A histidine on a loop, flanked in sequence by a methionine and a nearby arginine, is the landmark of this site on MliC, the membrane-bound lysozyme inhibitor of c-type lysozyme from Phyllobacteriaceae. Tyrosines, threonines and glycines make up much of the remaining surface, which a 74-residue minibinder faces with two helices.

The target sequence: MKQIFVAATAGFLLAAASGSASAVTLPDGVCAGAGMQVTVKGGKIVAYSYQGTPYPVRSISASAYEIGTAGALRVKNPKPKSFQGTFAMHGRETPATFKCN

The starting binder: MSRAELRRLEREWKREMAKIWDAFQKLFARLKKAAKARGSARLLRRVQRAQREFLRAFDKIYGAIKRVFEELLA

Co-folded model of the target and the binder:
Amino acid sequence: MKQIFVAATAGFLLAAASGSASAVTLPDGVCAGAGMQVTVKGGKIVAYSYQGTPYPVRSISASAYEIGTAGALRVKNPKPKSFQGTFAMHGRETPATFKCN
Amino acid sequence: MSRAELRRLEREWKREMAKIWDAFQKLFARLKKAAKARGSARLLRRVQRAQREFLRAFDKIYGAIKRVFEELLA
């Protein structure tokens, strides 16, 4: 069982570089998959909920977000109305296709 | 307790928390199914509320314990 942690990247942190990595630009709007819902503004996730419960979300890299105290969401393959995500929590990873309105 | 023993305890704790989380999500899914089978919107709303309360409480407890381990391992 493997947990995926990506250290915070704001120039305050010691982890790998806060250098220029290609950002994954997601389609703006409301996207949903696997019981999760996200709001994308400016190509980035700004809100997250699971089963109607909001969780704090914070960008930690070009393609990764911290969710609440225990979770992470990695994103890839943006398309006009969808993207792929992998939600990691408690050493489990759940792939999901997010469909956007 | 040694640093290695603390890290082992932390790993064990995370595994147990994952089991608890999984068990409750399975319970909520079954209860939602039952509420829908009865056609009871009120019962469905009660289950959804209980799940939201669990999710919030679980995140808070997990974060609090995580912080304790961070301080012990500092």

All structures here are computed, and every effect on binding is a prediction rather than a measurement. Each variant changes the binder's parent sequence, meaning the best design so far.

## Arg52Glu + Phe58Ile

Both positions lie on helix 2, where Arg52 grazes the target's Gln51, Gly52 and Thr53, and Phe58 rests against its His90. What does Arg52Glu + Phe58Ile do to binding strength?

Prediction: Binding strength decreases. The binder has no reliable placement, and the charge reversal can't be separated from the loss of the aromatic ring.

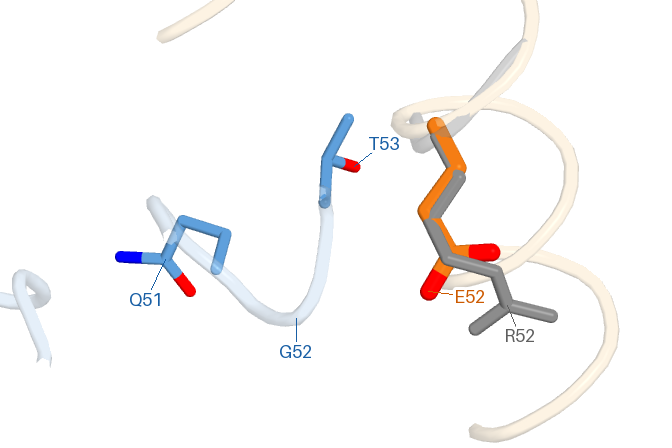
Arg52Glu overlaid on the parent's pose near target Gln51, Gly52 and Thr53, with the old side chain gray, the new one orange and target residues blue. Dashes in these pictures mark polar contacts in a single prediction; the text follows the consensus of the predictions, so the two can differ.

## Leu55Asn

Leu55, on helix 2, sits against target Tyr50 and Thr53. How would Leu55Asn change engagement with the target?

Prediction: It weakens engagement. No clear binding mode emerges, perhaps because a small polar amide replaces leucine's nonpolar surface poorly in this setting.

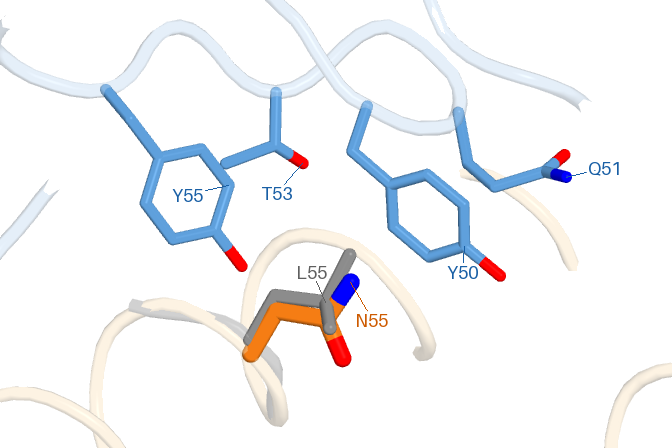
Leu55Asn overlaid on the parent's pose beside target Tyr50 and Thr53.

## Asp59Glu

Asp59, on helix 2, touches target Tyr55, Gly68 and Thr69 and hydrogen-bonds with that threonine. Does the Asp59Glu variant hold on more tightly?

Prediction: Seemingly yes, and it becomes the parent sequence. Glu59 still meets target Tyr55 and bonds to Thr69's side chain and backbone, but gives up the Gly68 contact and the bond from its own backbone. The longer reach may suit this pose, though the contacts don't explain the gain.

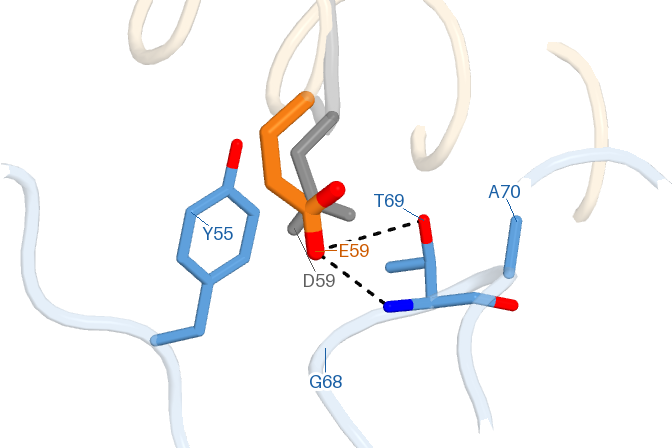
Asp59Glu among target Tyr55, Gly68, Thr69 and Ala70.

## Leu55Asn with Glu59 in place

The binder's Leu55 still leans on target Tyr50 and Thr53. What is the impact of Leu55Asn now?

Prediction: Binding strength decreases. Asn55 keeps touching target Thr53 but loses Tyr50, suggesting that leucine's cover of the aromatic ring is useful here.

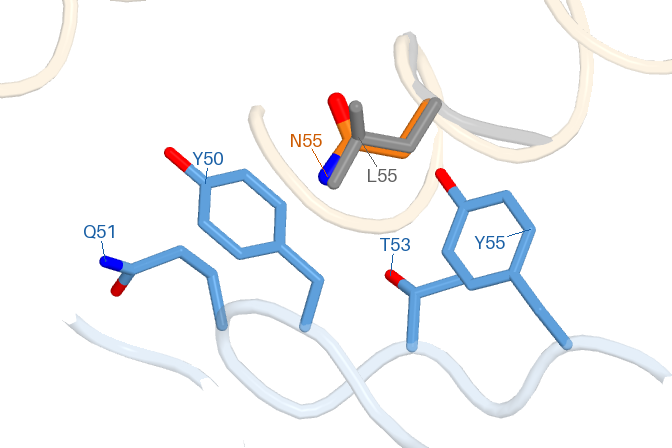
Leu55Asn near target Tyr50, Gln51, Thr53 and Tyr55.

## Ala4Glu + Leu55Ile

Ala4, on helix 1, has no lasting target contact, while Leu55 spans target Tyr50 and Thr53. How would Ala4Glu + Leu55Ile affect engagement?

Prediction: It weakens engagement sharply, leaving the pose uncertain. Isoleucine branches closer to the backbone than leucine and may fit badly, although the new charge at position 4 could also contribute.

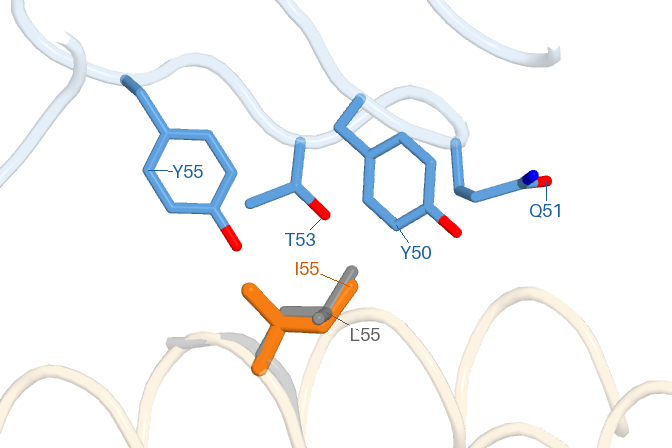
Leu55Ile overlaid on the parent's pose beside target Tyr50 and Thr53.

## Gln51Glu + Tyr62Met

On helix 2, the binder's Gln51 meets the target's own Gln51, and Tyr62 lies against target Thr69, Ala70 and His90. Does Gln51Glu + Tyr62Met give a tighter hold?

Prediction: Seemingly not; the grip loosens greatly. There is no dependable pose to inspect. Losing a ring that spans two target loops could be responsible, as could the added negative charge.

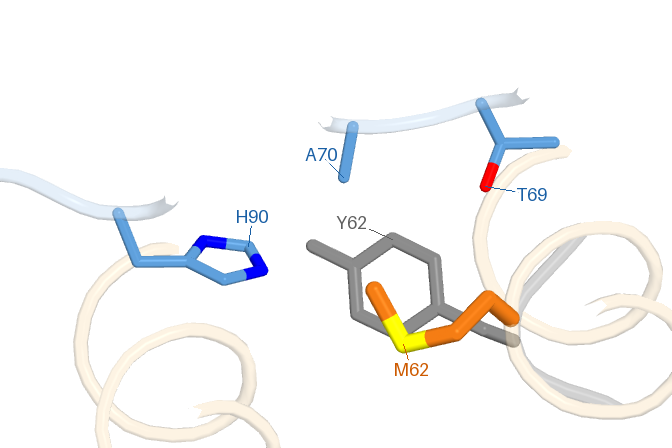
Tyr62Met near target Thr69, Ala70 and His90.

## Phe24Met

Phe24, on helix 1, makes no consistent contact with the target. What does Phe24Met do to binding strength?

Prediction: Binding strength is essentially unaffected, and the parent sequence keeps Phe24. Methionine finds no steady partner either, as might be expected of a nonpolar swap outside the interface.

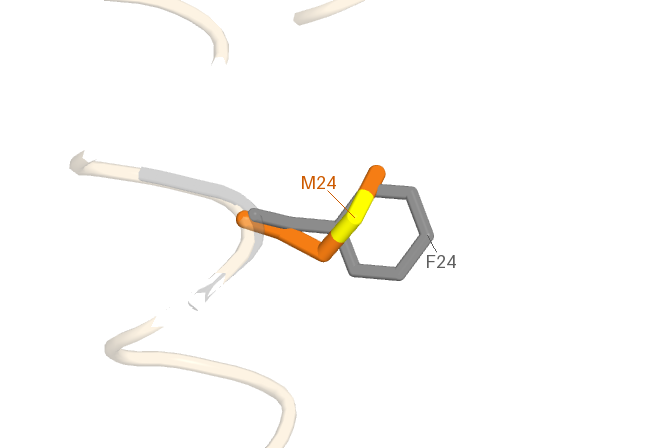
Phe24Met, with the parent overlaid on the variant's pose and no target residue close enough to draw.

## Arg52Leu

In this parent sequence, Arg52 rests on target Gly52. How would Arg52Leu alter engagement?

Prediction: It weakens engagement severely, and the binder can't be placed with confidence. That modest contact hardly explains so large an effect, but arginine's length or charge may suit this polar loop.

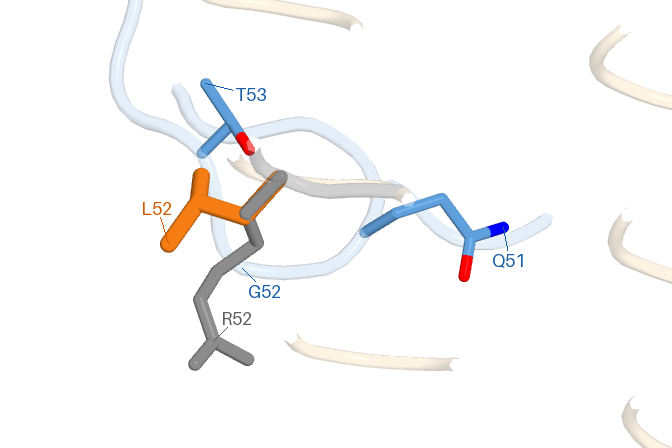
Arg52Leu overlaid on the parent's pose near target Gln51, Gly52 and Thr53.

## Leu55Gln + Glu59Val

Leu55 covers target Tyr50 and Thr53, while Glu59 touches target Tyr55 and hydrogen-bonds to Thr69. Does the Leu55Gln + Glu59Val variant grip more firmly?

Prediction: Seemingly not; its hold is far looser, with no settled pose. Valine's side chain cannot hydrogen-bond, and glutamine makes a nonpolar contact polar. Either might do the damage.

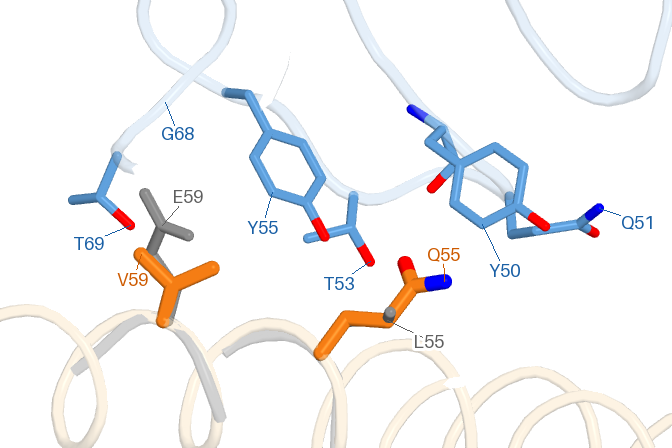
Leu55Gln + Glu59Val overlaid on the parent's pose near target Tyr50, Thr53, Tyr55 and Thr69.

## Glu59Asn

The binder's Glu59 bonds to both the backbone and side chain of target Thr69. What is the impact of Glu59Asn?

Prediction: Binding strength falls steeply, and no trustworthy pose appears. Asparagine is about the size of the original aspartate, so the missing carboxylate is a likelier cause than shortness alone.

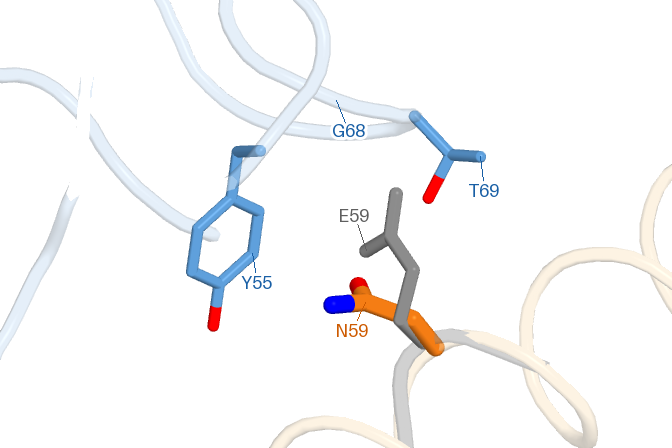
Glu59Asn overlaid on the parent's pose near target Tyr55, Gly68 and Thr69.

## Leu55Asn + Phe58Asp

Leu55 contacts target Tyr50 and Thr53, and Phe58, a helical turn away, contacts target His90. How would Leu55Asn + Phe58Asp change engagement?

Prediction: It strengthens engagement, and both changes join Glu59 in the parent sequence. Asn55 hydrogen-bonds to target Thr53, and Asp58 to target His90. On helix 1, Met17, Ala18 and Gln25 gain contacts with target His90, Arg92 and Tyr50, respectively. Meanwhile, Glu59 leaves target Tyr55, and the binder's Lys66 loses its bond to target Thr69.

Leu55Asn alone is unfavorable in the same parent, so Asp58 makes the difference, by itself or together with Asn55. A carboxylate plausibly gives histidine the polar partner that phenylalanine cannot be.

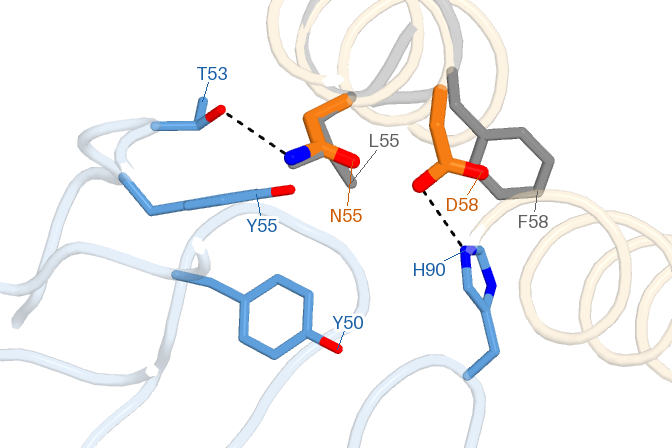
Leu55Asn + Phe58Asp near target Tyr50, Thr53 and His90, with the parent overlaid on the variant's pose.

## Tyr62Val

The binder's Tyr62 stretches across target Thr69, Ala70 and His90. Does the Tyr62Val variant hold on more tightly?

Prediction: Seemingly not; its grip loosens. Val62 reaches only target His90, against which Asp58 no longer packs, although Lys66 regains its bond to target Thr69. Valine is probably too short to bridge the loops.

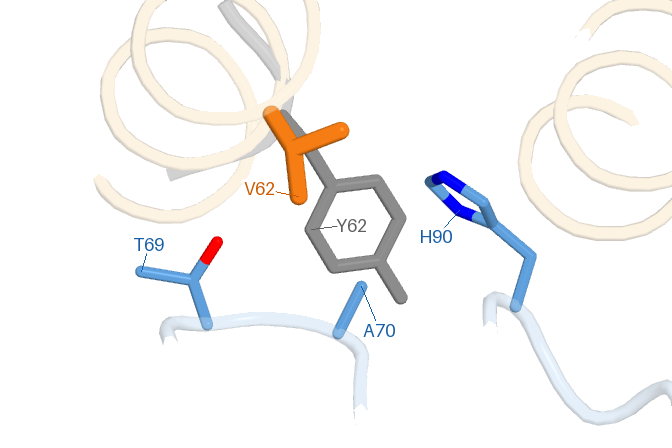
Tyr62Val beside target Thr69, Ala70 and His90.

## Ala18Gln + Tyr62Asn

Ala18 touches target Arg92, and Tyr62 meets target Thr69, Ala70 and His90. What does Ala18Gln + Tyr62Asn do to binding strength?

Prediction: It stays about the same, so neither change is kept. Gln18 touches target His90 and Arg92 and bonds to the histidine's backbone. Asn62 hydrogen-bonds to target Thr69 while still touching His90. These polar contacts may offset the loss of the ring, but neither change is tested alone.

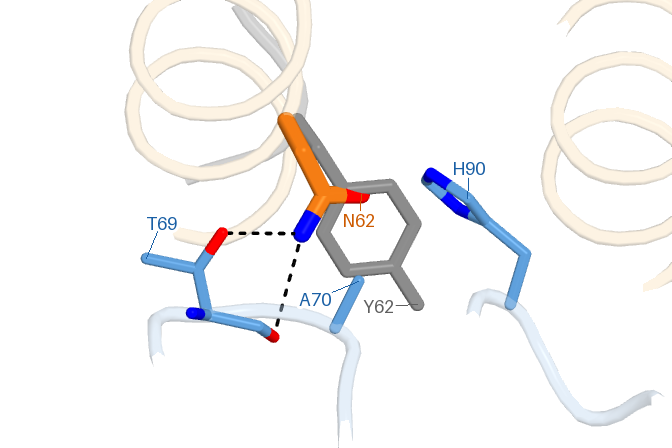
Tyr62Asn beside target Thr69, Ala70 and His90.

## Asn55Pro

From within helix 2, Asn55 hydrogen-bonds to target Thr53. How would Asn55Pro affect engagement?

Prediction: It weakens engagement drastically, with no convincing pose. Proline removes the side-chain amide and lacks the backbone NH a helix relies on, so it probably distorts this stretch.

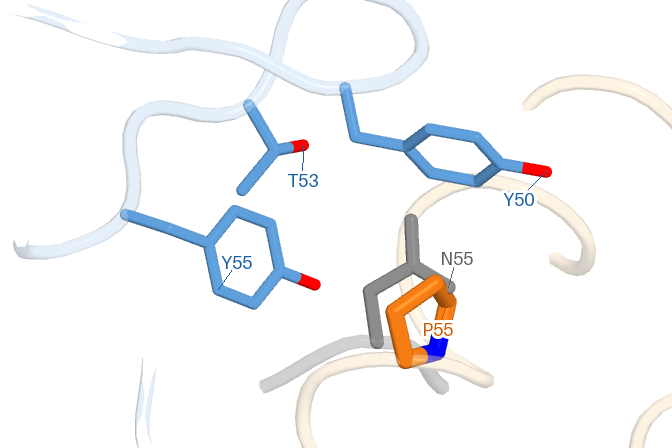
Asn55Pro near target Tyr50, Thr53 and Tyr55.

## Ala18Asp + Arg56Val

Ala18 sits against target Arg92, while Arg56, on helix 2, only brushes target Thr53. Does Ala18Asp + Arg56Val tighten the hold?

Prediction: Seemingly not; the grip is much looser. Asp18 forms a salt bridge with target Arg92, but Val56 has no steady partner. Packing is also lost between Arg52 and target Gly52, and between Asp58 and target His90. Both new residues are poorer helix formers, which may unsettle the fit.

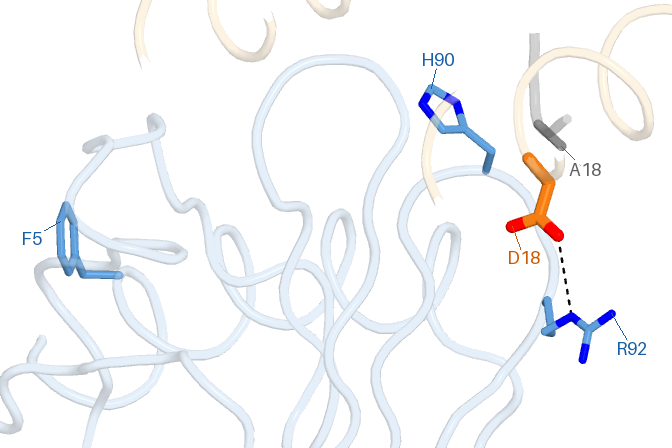
Ala18Asp with target Phe5, His90 and Arg92.

## Glu59Asp

Glu59 now touches target Gly68 and Thr69, hydrogen-bonding to the latter. What is the impact of Glu59Asp?

Prediction: Binding strength increases, and aspartate returns to the parent sequence. It keeps those contacts and recovers target Tyr55, while the backbones of the binder's Asp59 and Gly63 bond to target Thr69. With Asn55 and Asp58 present, the shorter acid may let the helix sit closer. The preferred length appears to depend on the neighbors.

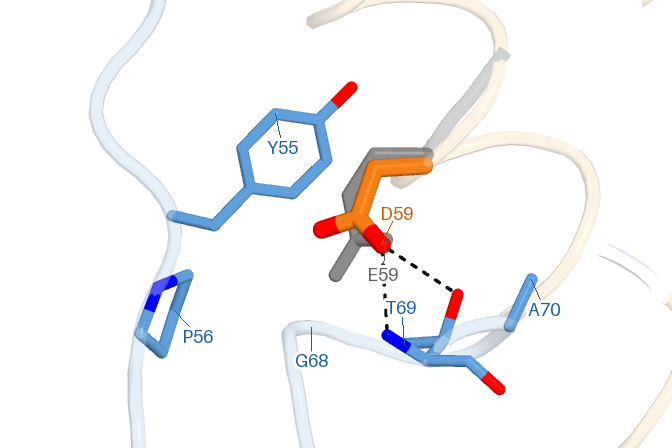
Glu59Asp among target Tyr55, Pro56, Gly68, Thr69 and Ala70.

## Gln25Tyr + Asn55His

Gln25 lies against target Tyr50, and Asn55 bonds to target Thr53. How would Gln25Tyr + Asn55His change engagement?

Prediction: It weakens engagement. His55 keeps the bond and also reaches target Tyr50, Gln51 and Tyr55. However, Tyr25 only skims target Tyr50, and the binder's Lys32 loses a hydrogen bond to target Gln51. One or both rings may crowd this patch.

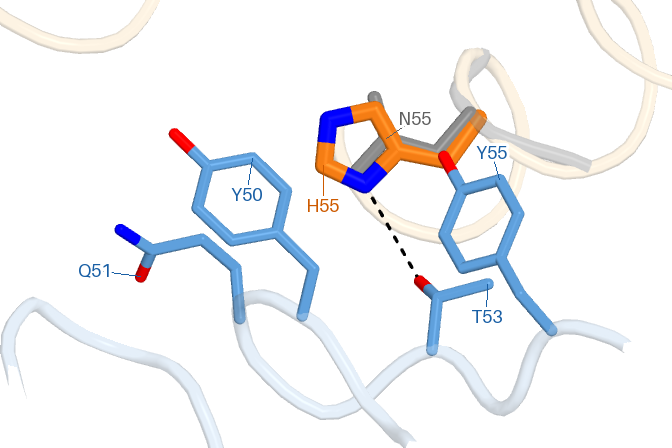
Asn55His near target Tyr50, Gln51, Thr53 and Tyr55, with the parent overlaid on the variant's pose.

## Ala18Asp

The binder's small Ala18 still rests on target Arg92. Does Ala18Asp alone give a firmer grip?

Prediction: Seemingly not; the grip loosens. Asp18 forms a salt bridge with target Arg92 and touches His90, but Asp58 again stops packing against that histidine. Since the binder's Asp22 already pairs with target Arg92, another acid may disturb more than it adds.

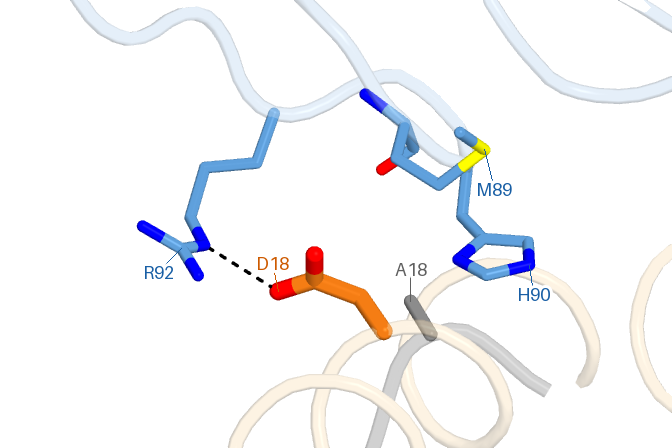
Ala18Asp beside target Met89, His90 and Arg92.

## What this target wants

The best design differs from the start by Leu55Asn + Phe58Asp, with position 59 back at aspartate. It is predicted to bind far better, through a confidently modeled interface.

Its sequence: MSRAELRRLEREWKREMAKIWDAFQKLFARLKKAAKARGSARLLRRVQRAQREFNRADDKIYGAIKRVFEELLA

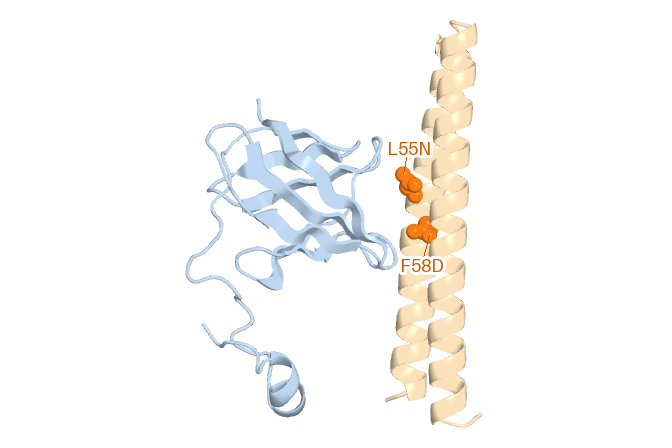
The whole final complex, with the target pale blue, the binder pale orange and the Leu55Asn + Phe58Asp side chains as orange spheres.

The predictions favor polar partners along helix 2: Asp58 for target His90, Asn55 for target Thr53, and an acid at 59 for target Thr69. Asn55 is favored only alongside Asp58, and with that pair in place, aspartate beats glutamate at 59. They also favor keeping Arg52 against target Gly52, and a residue at 62 that reaches both target Thr69 and His90, as tyrosine does.

On helix 1, a small Ala18 suits target Arg92. Trp21 lies against target Tyr50, Met89 and His90, and Asp22 pairs with target Arg92, though no variant tests either binder position.

The predictions discourage proline at binder position 55, a neutral residue at 59, leucine at 52, valine at 62 and aspartate at 18. Even a new salt bridge can come with weaker predicted binding when the packing around the target's histidine suffers.